User: The target is an ATP-binding protein from Bacillota: METVSLVIPSDPKYVTTLRLVTASIARKMGFDIEAVDDLRVCVSEAVNYLFPFNDQIQVKFSEEEDRIVITIIAKAPFDDSKEGRLHRMIMESLLDGVEDREDGLVLSKGL

The starting binder is a nanobody, numbered sequentially along its chain: QVQLQESGGGLVQAGGSLRLSCAASGNLESMYLLGWYRQAPGKEREFVAAIFRGGITLYADSVKGRFTISRDNAKNTVYLQMNSLKPEDTAVYYCASFLDKYWGQGTQVTVSS

Predicted structure:
């Protein structure tokens, strides 16, 4: 299994590039159109949330058994605000896993 | 870009019901996740409910079991059915496009004792 890595500046204009990469990888893995759209949204939401805390963000795509794993390497301050909880609710409603790390976030979804 | 128009607000007694509507238009991304915030006087705006284009729903804990969000994708309309209303539900309710971080003008809901 190959790992695909993308580094983008923390600027909204590069989120489109990230969404295209996400869609390409997810479709190649066999996710249907609805799941691809869900993954694109979650990746966009995660990086948009992280932009204020980072000059750039690294995103890694990998596969574990029949799951896509998206690792976001960035400063991710704990955020217990209402906005932070809503952001989390959105991702958790669409994904199988949303895991916090000291240096980022790990998103996952099964086929 | 996205346009949102709320309707259906009003005055209702505690225990009563109201149904809010939101006519929405915009591109596919703007329309992906629609729903409602509310804001009572002197309080911060708070999340109420949201619905994805595919039908998955989200609710704030304070409204679960009492409010139901739905959408008609053919009419691009989102509905909030509010049952068992309480005085603390009194607020201006804003239709929202969550991914655009955009809100409509709002509709007043007042729940009297």
């Amino acid at each position: 299994m190959e790992t695909v890595s993308l580094v983008i500046p923390s600027d909204p204009k590069y989120v489109t590039t990230l969404r295209l990469v996400t869609a390409s990888i997810a479709r190649k893995m066999g996710f249907d159109i609805e799941a691809v759209d869900d993954l694109r949204v979650c990746v966009s939401e995660a990086v948009n949330y992280l932009f204020p805390f980072n000059d750039q963000i690294q995103v890694k795509f990998s596969e574990e058994e029949d799951r896509i794993v998206i690792t976001i390497i960035a400063k991710a301050p704990f955020d217990d605000s209402k906005e932070g909880r809503l952001h989390r609710m959105i991702m958790e409603s669409l994904l199988d896993g949303v895991e916090d790390r000291e240096d980022g976030l790990v998103l996952s979804k099964g086929l | 870009q996205v346009q949102l128009q709320e309707s259906g607000g009003g005055l209702v007694q505690a225990g009563g019901s109201l149904r809010l509507s939101c006519a929405a238009s915009g591109n596919l991304e703007s329309m992906y996740l629609l729903g409602w915030y509310r804001q009572a006087p002197g309080k911060e705006r708070e999340f109420v409910a949201a619905i994805f284009r595919g039908g998955i729903t989200l609710y704030a804990d304070s409204v679960k079991g009492r409010f139901t969000i739905s959408r008609d994708n053919a009419k691009n309309t989102v509905y909030l059915q509010m049952n068992s209303l309480k005085p603390e539900d009194t607020a201006v309710y804003y239709c929202a496009s969550f991914l655009d971080k955009y809100w409509g003008q709002g509709t007043q809901v007042t729940v009297s004792s």

All structures and binding outcomes here are computed predictions, not assay results.

Binder L58, in CDR2, rests against target I90. Predict the consequence of L58→I for target engagement.

Reply: Probably no real change, so the starting design remains the current lead. Isoleucine keeps target I90 and also reaches S93, apparently filling much the same space as leucine.

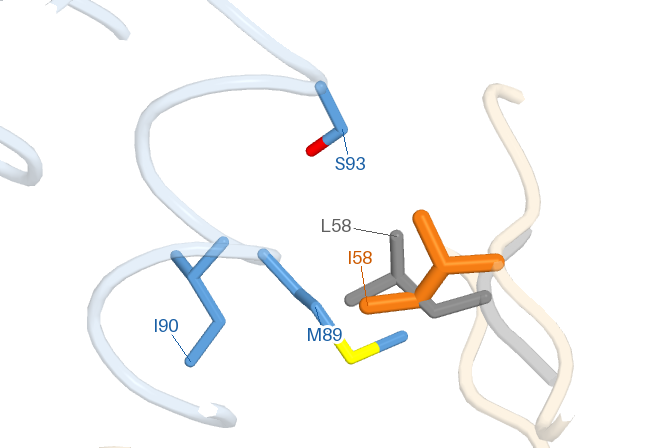
L58→I beside target M89, I90 and S93, with the old side chain gray, the new one orange and target residues blue. The close-ups each come from a single predicted structure, whose polar contacts are dashed; the description keeps to bonds found in a majority of the models.

User: Binder R53, in CDR2, forms a salt bridge with target D37, while L58 meets target I90. How would R53→K/L58→G change engagement?

Reply: It is predicted to weaken engagement greatly, and no reliable pose emerges. Lysine keeps the charge with a different reach, while glycine removes a hydrophobic side chain and loosens the backbone. Either could be responsible.

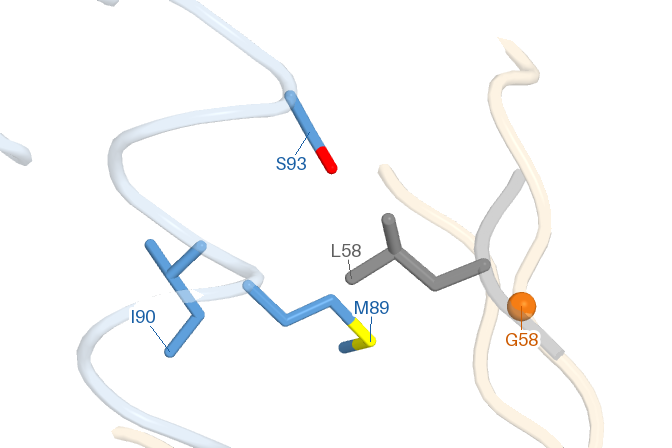
L58→G near target M89, I90 and S93.

User: Does R53→G/L58→A, replacing those same partners of target D37 and I90, damage the interface?

Reply: Yes, binding likely suffers badly, and the binder cannot be placed with confidence. Losing the charge and trimming the hydrophobic contact are both plausible causes, but this mutant cannot separate them.

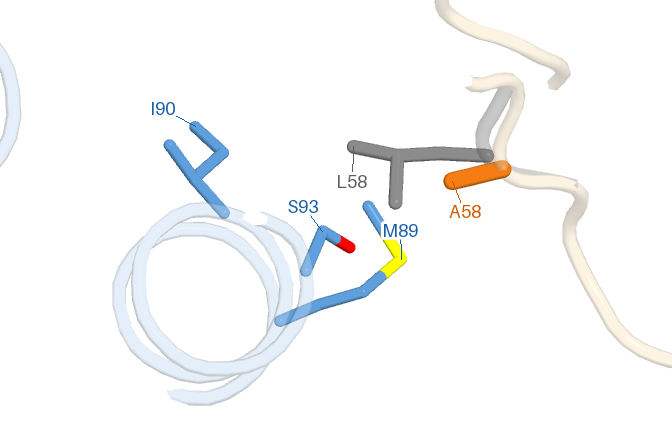
L58→A near target M89, I90 and S93.

User: In CDR2, F52 lies against target I90 and L94, and I56 grazes target S93 and L94. Would F52→W/I56→F disrupt binding?

Reply: Yes, predicted binding is severely disrupted, with no dependable pose. Both side chains grow, so one or both may crowd the target's helical surface.

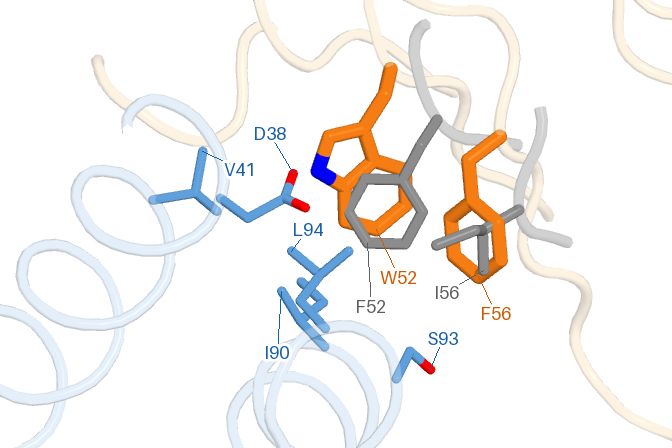
F52→W/I56→F with target D38, V41, I90, S93 and L94.

User: Binder F98, in CDR3, presses on target L86. Tell me plainly whether F98→I helps or harms binding.

Reply: It helps in the prediction, and this mutant becomes the current lead. Isoleucine only brushes target L86 and I90, so the contacts alone do not explain the gain. Perhaps a smaller side chain lets its neighbours settle better.

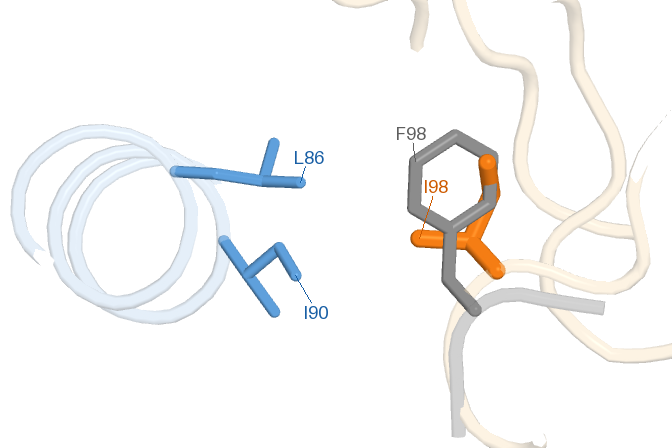
F98→I beside target L86 and I90.

User: Y32 in CDR1 hydrogen-bonds to target D38 and leans on V41. Y59 in CDR2 skims target M89. What happens to binding with Y32→A/Y59→N?

Reply: It probably deteriorates sharply. Alanine only grazes target D37 and V41, and asparagine still skims target M89, although binder E29 gains packing against target R19. Losing the ring and hydroxyl of binder Y32 seems the likelier cause, but neither mutation is isolated.

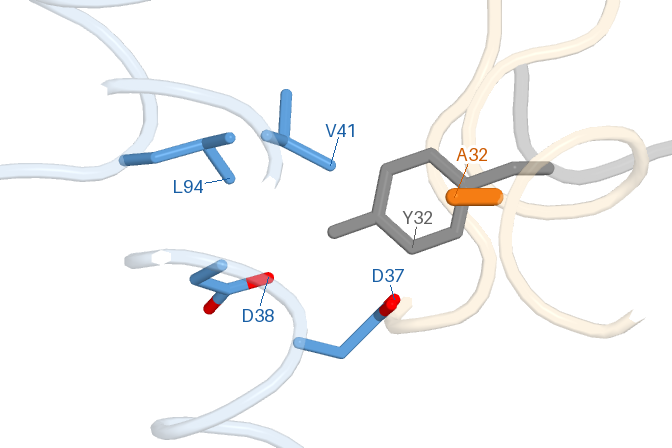
Y32→A with target D37, D38, V41 and L94.

User: Binder M31, in CDR1, has no consistent target contact. Predict the consequence of M31→L.

Reply: Probably no change in engagement, and the current lead stays. Leucine finds no steady partner either, as expected for a side chain outside the interface.

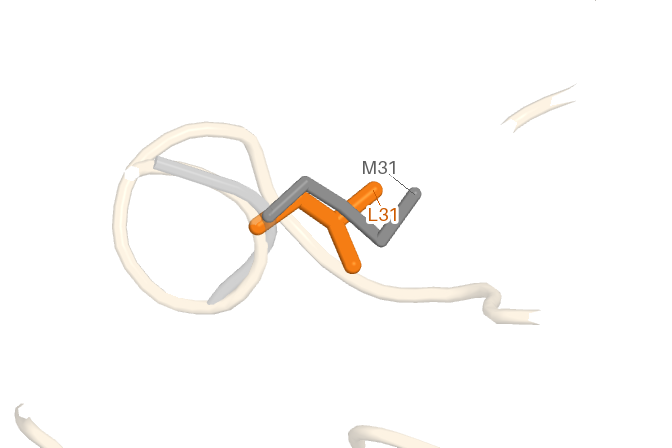
M31→L, with no target residue close enough to draw.

User: Binder F52 covers target I90 and L94, and L99 in CDR3 sits against target V41 and E45. How would F52→G/L99→W change engagement?

Reply: Modelled engagement becomes far weaker, without a trustworthy pose. Glycine may leave a hollow at one hydrophobic contact, while tryptophan may overfill the other.

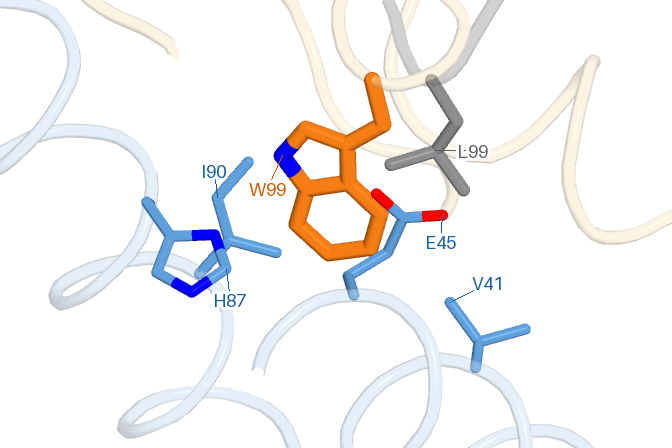
L99→W with target V41, E45, H87 and I90.

User: G54 in CDR2 lightly touches target E34, and binder L58 meets target I90. Can you tell me whether G54→S/L58→I damages the interface?

Reply: No, it likely benefits binding, and both mutations join F98→I in the current lead. Serine still just brushes target E34, while isoleucine settles against target M89. L58→I alone is about neutral in the starting design, so the gain may depend on the serine or on the combination, including F98→I.

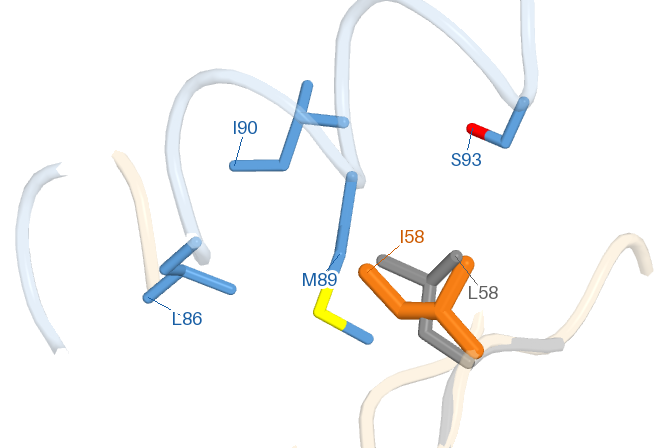
L58→I among target L86, M89, I90 and S93.

User: Binder S54 now grazes target E34, while L99 contacts target V41 and E45. Would S54→N/L99→E disrupt binding?

Reply: Yes, a large loss is predicted, and the pose is uncertain. Glutamate would put a negative charge beside target E45 and remove hydrophobic cover from V41. That is a plausible cause, though S54→N may contribute.

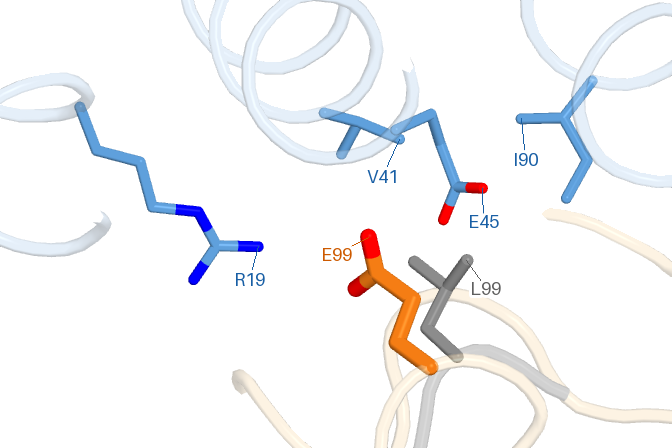
L99→E with target R19, V41, E45 and I90.

User: Binder I58 rests on target M89. Does I58→V help or harm?

Reply: It harms predicted binding. Valine still reaches target M89, but with one carbon fewer it probably fills the space less well.

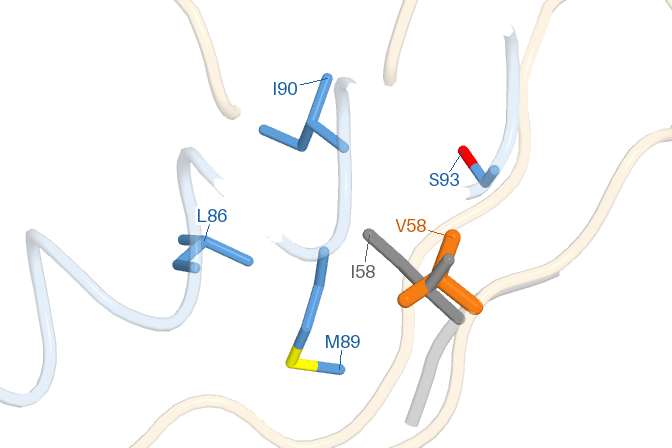
I58→V among target L86, M89, I90 and S93.

User: Binder F52 spans target I90 and L94. What happens when the binder carries F52→I?

Reply: Binding probably deteriorates greatly. Isoleucine keeps target L94 but loses I90, suggesting that the flat phenyl ring has the reach to cover both.

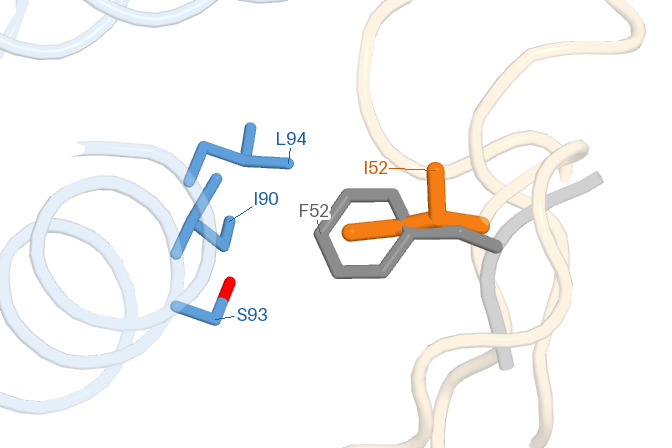
F52→I beside target I90, S93 and L94.

User: In CDR3, D100 has no regular target partner, and K101 forms a salt bridge with target E83. Predict the consequence of D100→S/K101→G.

Reply: Engagement is probably unchanged, so the current lead stands. Neither new residue holds a target contact. The lost salt bridge may be worth little, as is common for charge pairs exposed to water.

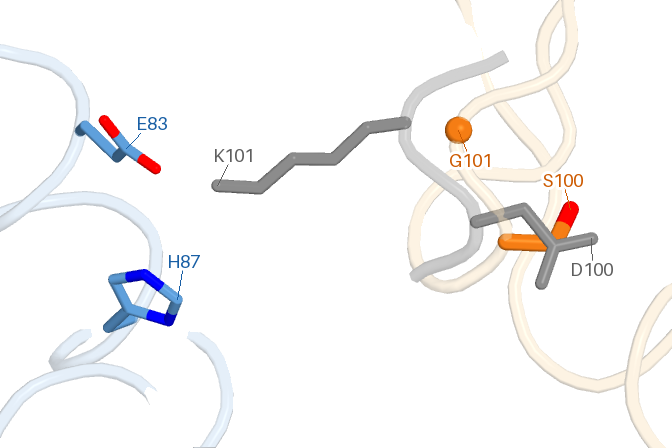
D100→S/K101→G near target E83 and H87.

User: Binder L33, in CDR1, touches target I90. How would L33→N change engagement?

Reply: It leaves predicted engagement about level and is not carried forward. The pose shifts, however, with asparagine hydrogen-bonding to target D37 and meeting V41. Binder Y37, F52 and R53 gain packing against target L86, V41 and I33, respectively. Binder Y32 loses its hold on target D38 and V41, and binder K101 loses target E83. These gains and losses appear to cancel.

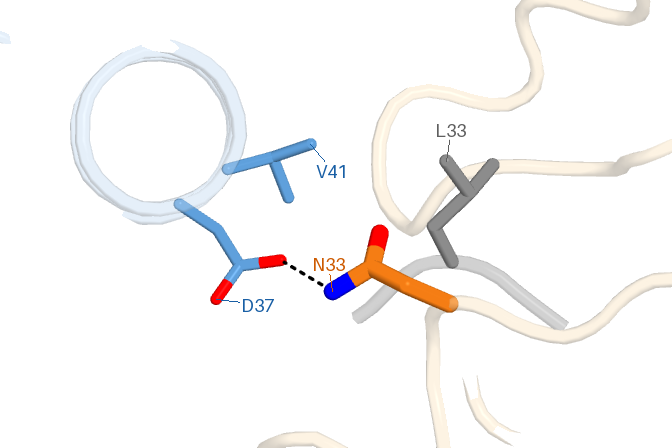
L33→N near target D37 and V41, with the old binder laid onto the new pose.

User: Binder L99 lies against target V41 and E45. Does L99→A damage the interface?

Reply: Yes, binding likely suffers heavily. Alanine makes no lasting target contact. As this mutation comes alone, it points to leucine's packing as a major support of the interface.

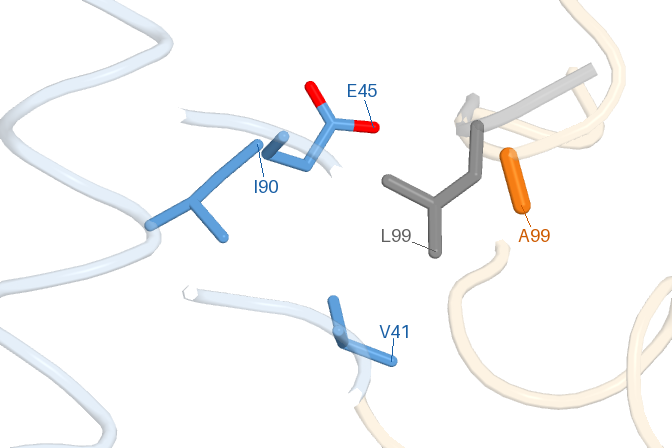
L99→A with target V41, E45 and I90.

User: Binder I58 presses on target M89, which binder Y59 only skims. Would I58→R/Y59→F disrupt binding?

Reply: No, modelled binding looks undisturbed, and the current lead is kept. Arginine lies along target M89 and S93 and hydrogen-bonds to S93, while phenylalanine has no steady partner. Binder Y32 gains target L94, binder E44 forms a salt bridge with target K82, binder F47 moves from target L86 to M89, and binder E29 loses its bridge to target R40. Arginine's flexible hydrocarbon stem may stand in for isoleucine.

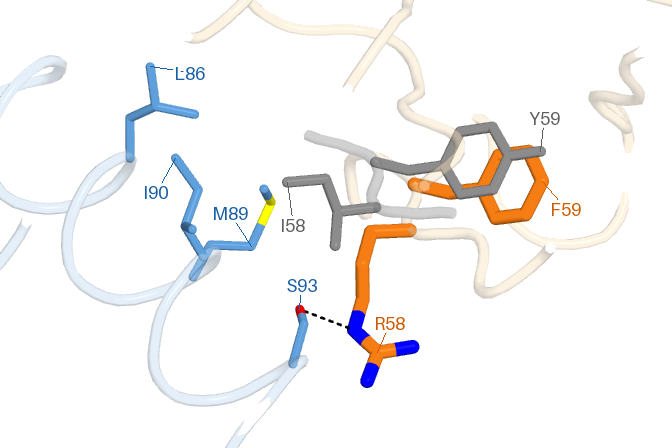
I58→R/Y59→F among target L86, M89, I90 and S93.

User: Binder L33 sits against target I90. Tell me plainly whether L33→F helps or harms.

Reply: It harms predicted binding severely, leaving no convincing pose. Since the smaller, polar asparagine is tolerated here, the ring's bulk is the likely problem.

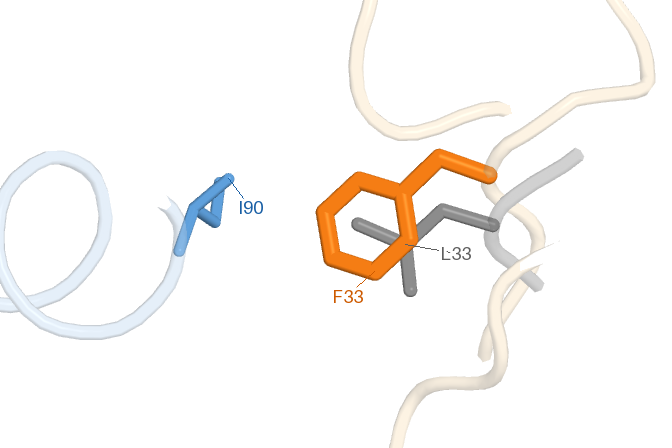
L33→F beside target I90.

User: Binder I58 contacts target M89. What happens to binding with I58→Y?

Reply: It probably falls steeply, and the binder has no reliable placement. Long, flexible arginine is accommodated alongside Y59→F, so the difficulty may be tyrosine's broad, rigid ring.

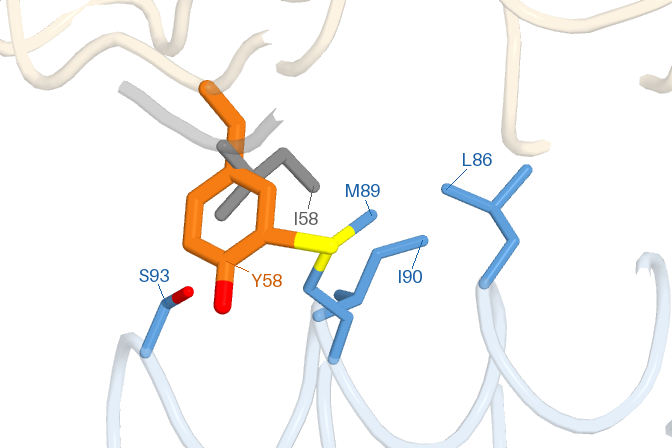
I58→Y among target L86, M89, I90 and S93.

User: Which design is best overall, and what does this target want from a binder?

Reply: The best carries G54→S/L58→I/F98→I: QVQLQESGGGLVQAGGSLRLSCAASGNLESMYLLGWYRQAPGKEREFVAAIFRSGITIYADSVKGRFTISRDNAKNTVYLQMNSLKPEDTAVYYCASILDKYWGQGTQVTVSS

It is predicted to bind far better than the start, with moderate confidence in the modelled interface.

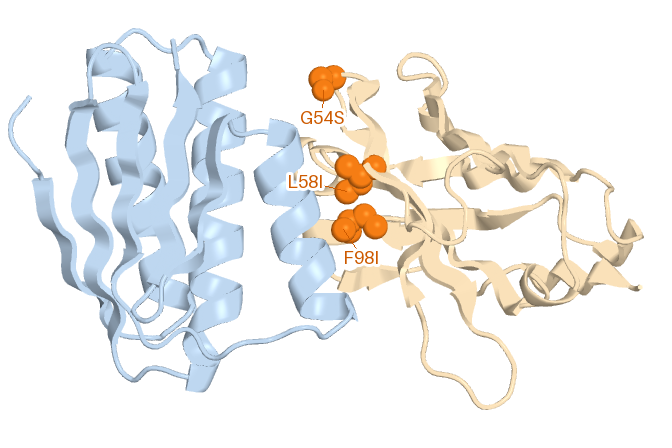
The final complex, with the target pale blue, the binder pale orange and side chains that differ from the start as orange spheres.

The predictions favor closely fitted hydrophobic side chains against the target's helices. The clearest cases are binder F52, whose ring spans target I90 and L94, and binder L99, which reaches target V41 and E45. Isoleucine is preferred to phenylalanine at binder position 98, and it suits position 58, against target M89, when accompanied by binder S54.

Binder Y32 also looks worth keeping for its contacts with target D38 and V41, though the evidence is less direct. Binder L33 covers target I90, and framework F47 covers target L86. The salt bridges from binder E29 and K101 to target R40 and E83 appear more expendable.

The predictions disfavor shrinking binder F52, I58 or L99, and placing aromatic rings at binder positions 33 or 58. Paired mutations also suggest avoiding extra bulk at binder positions 52, 56 and 99, and a negative charge facing target E45.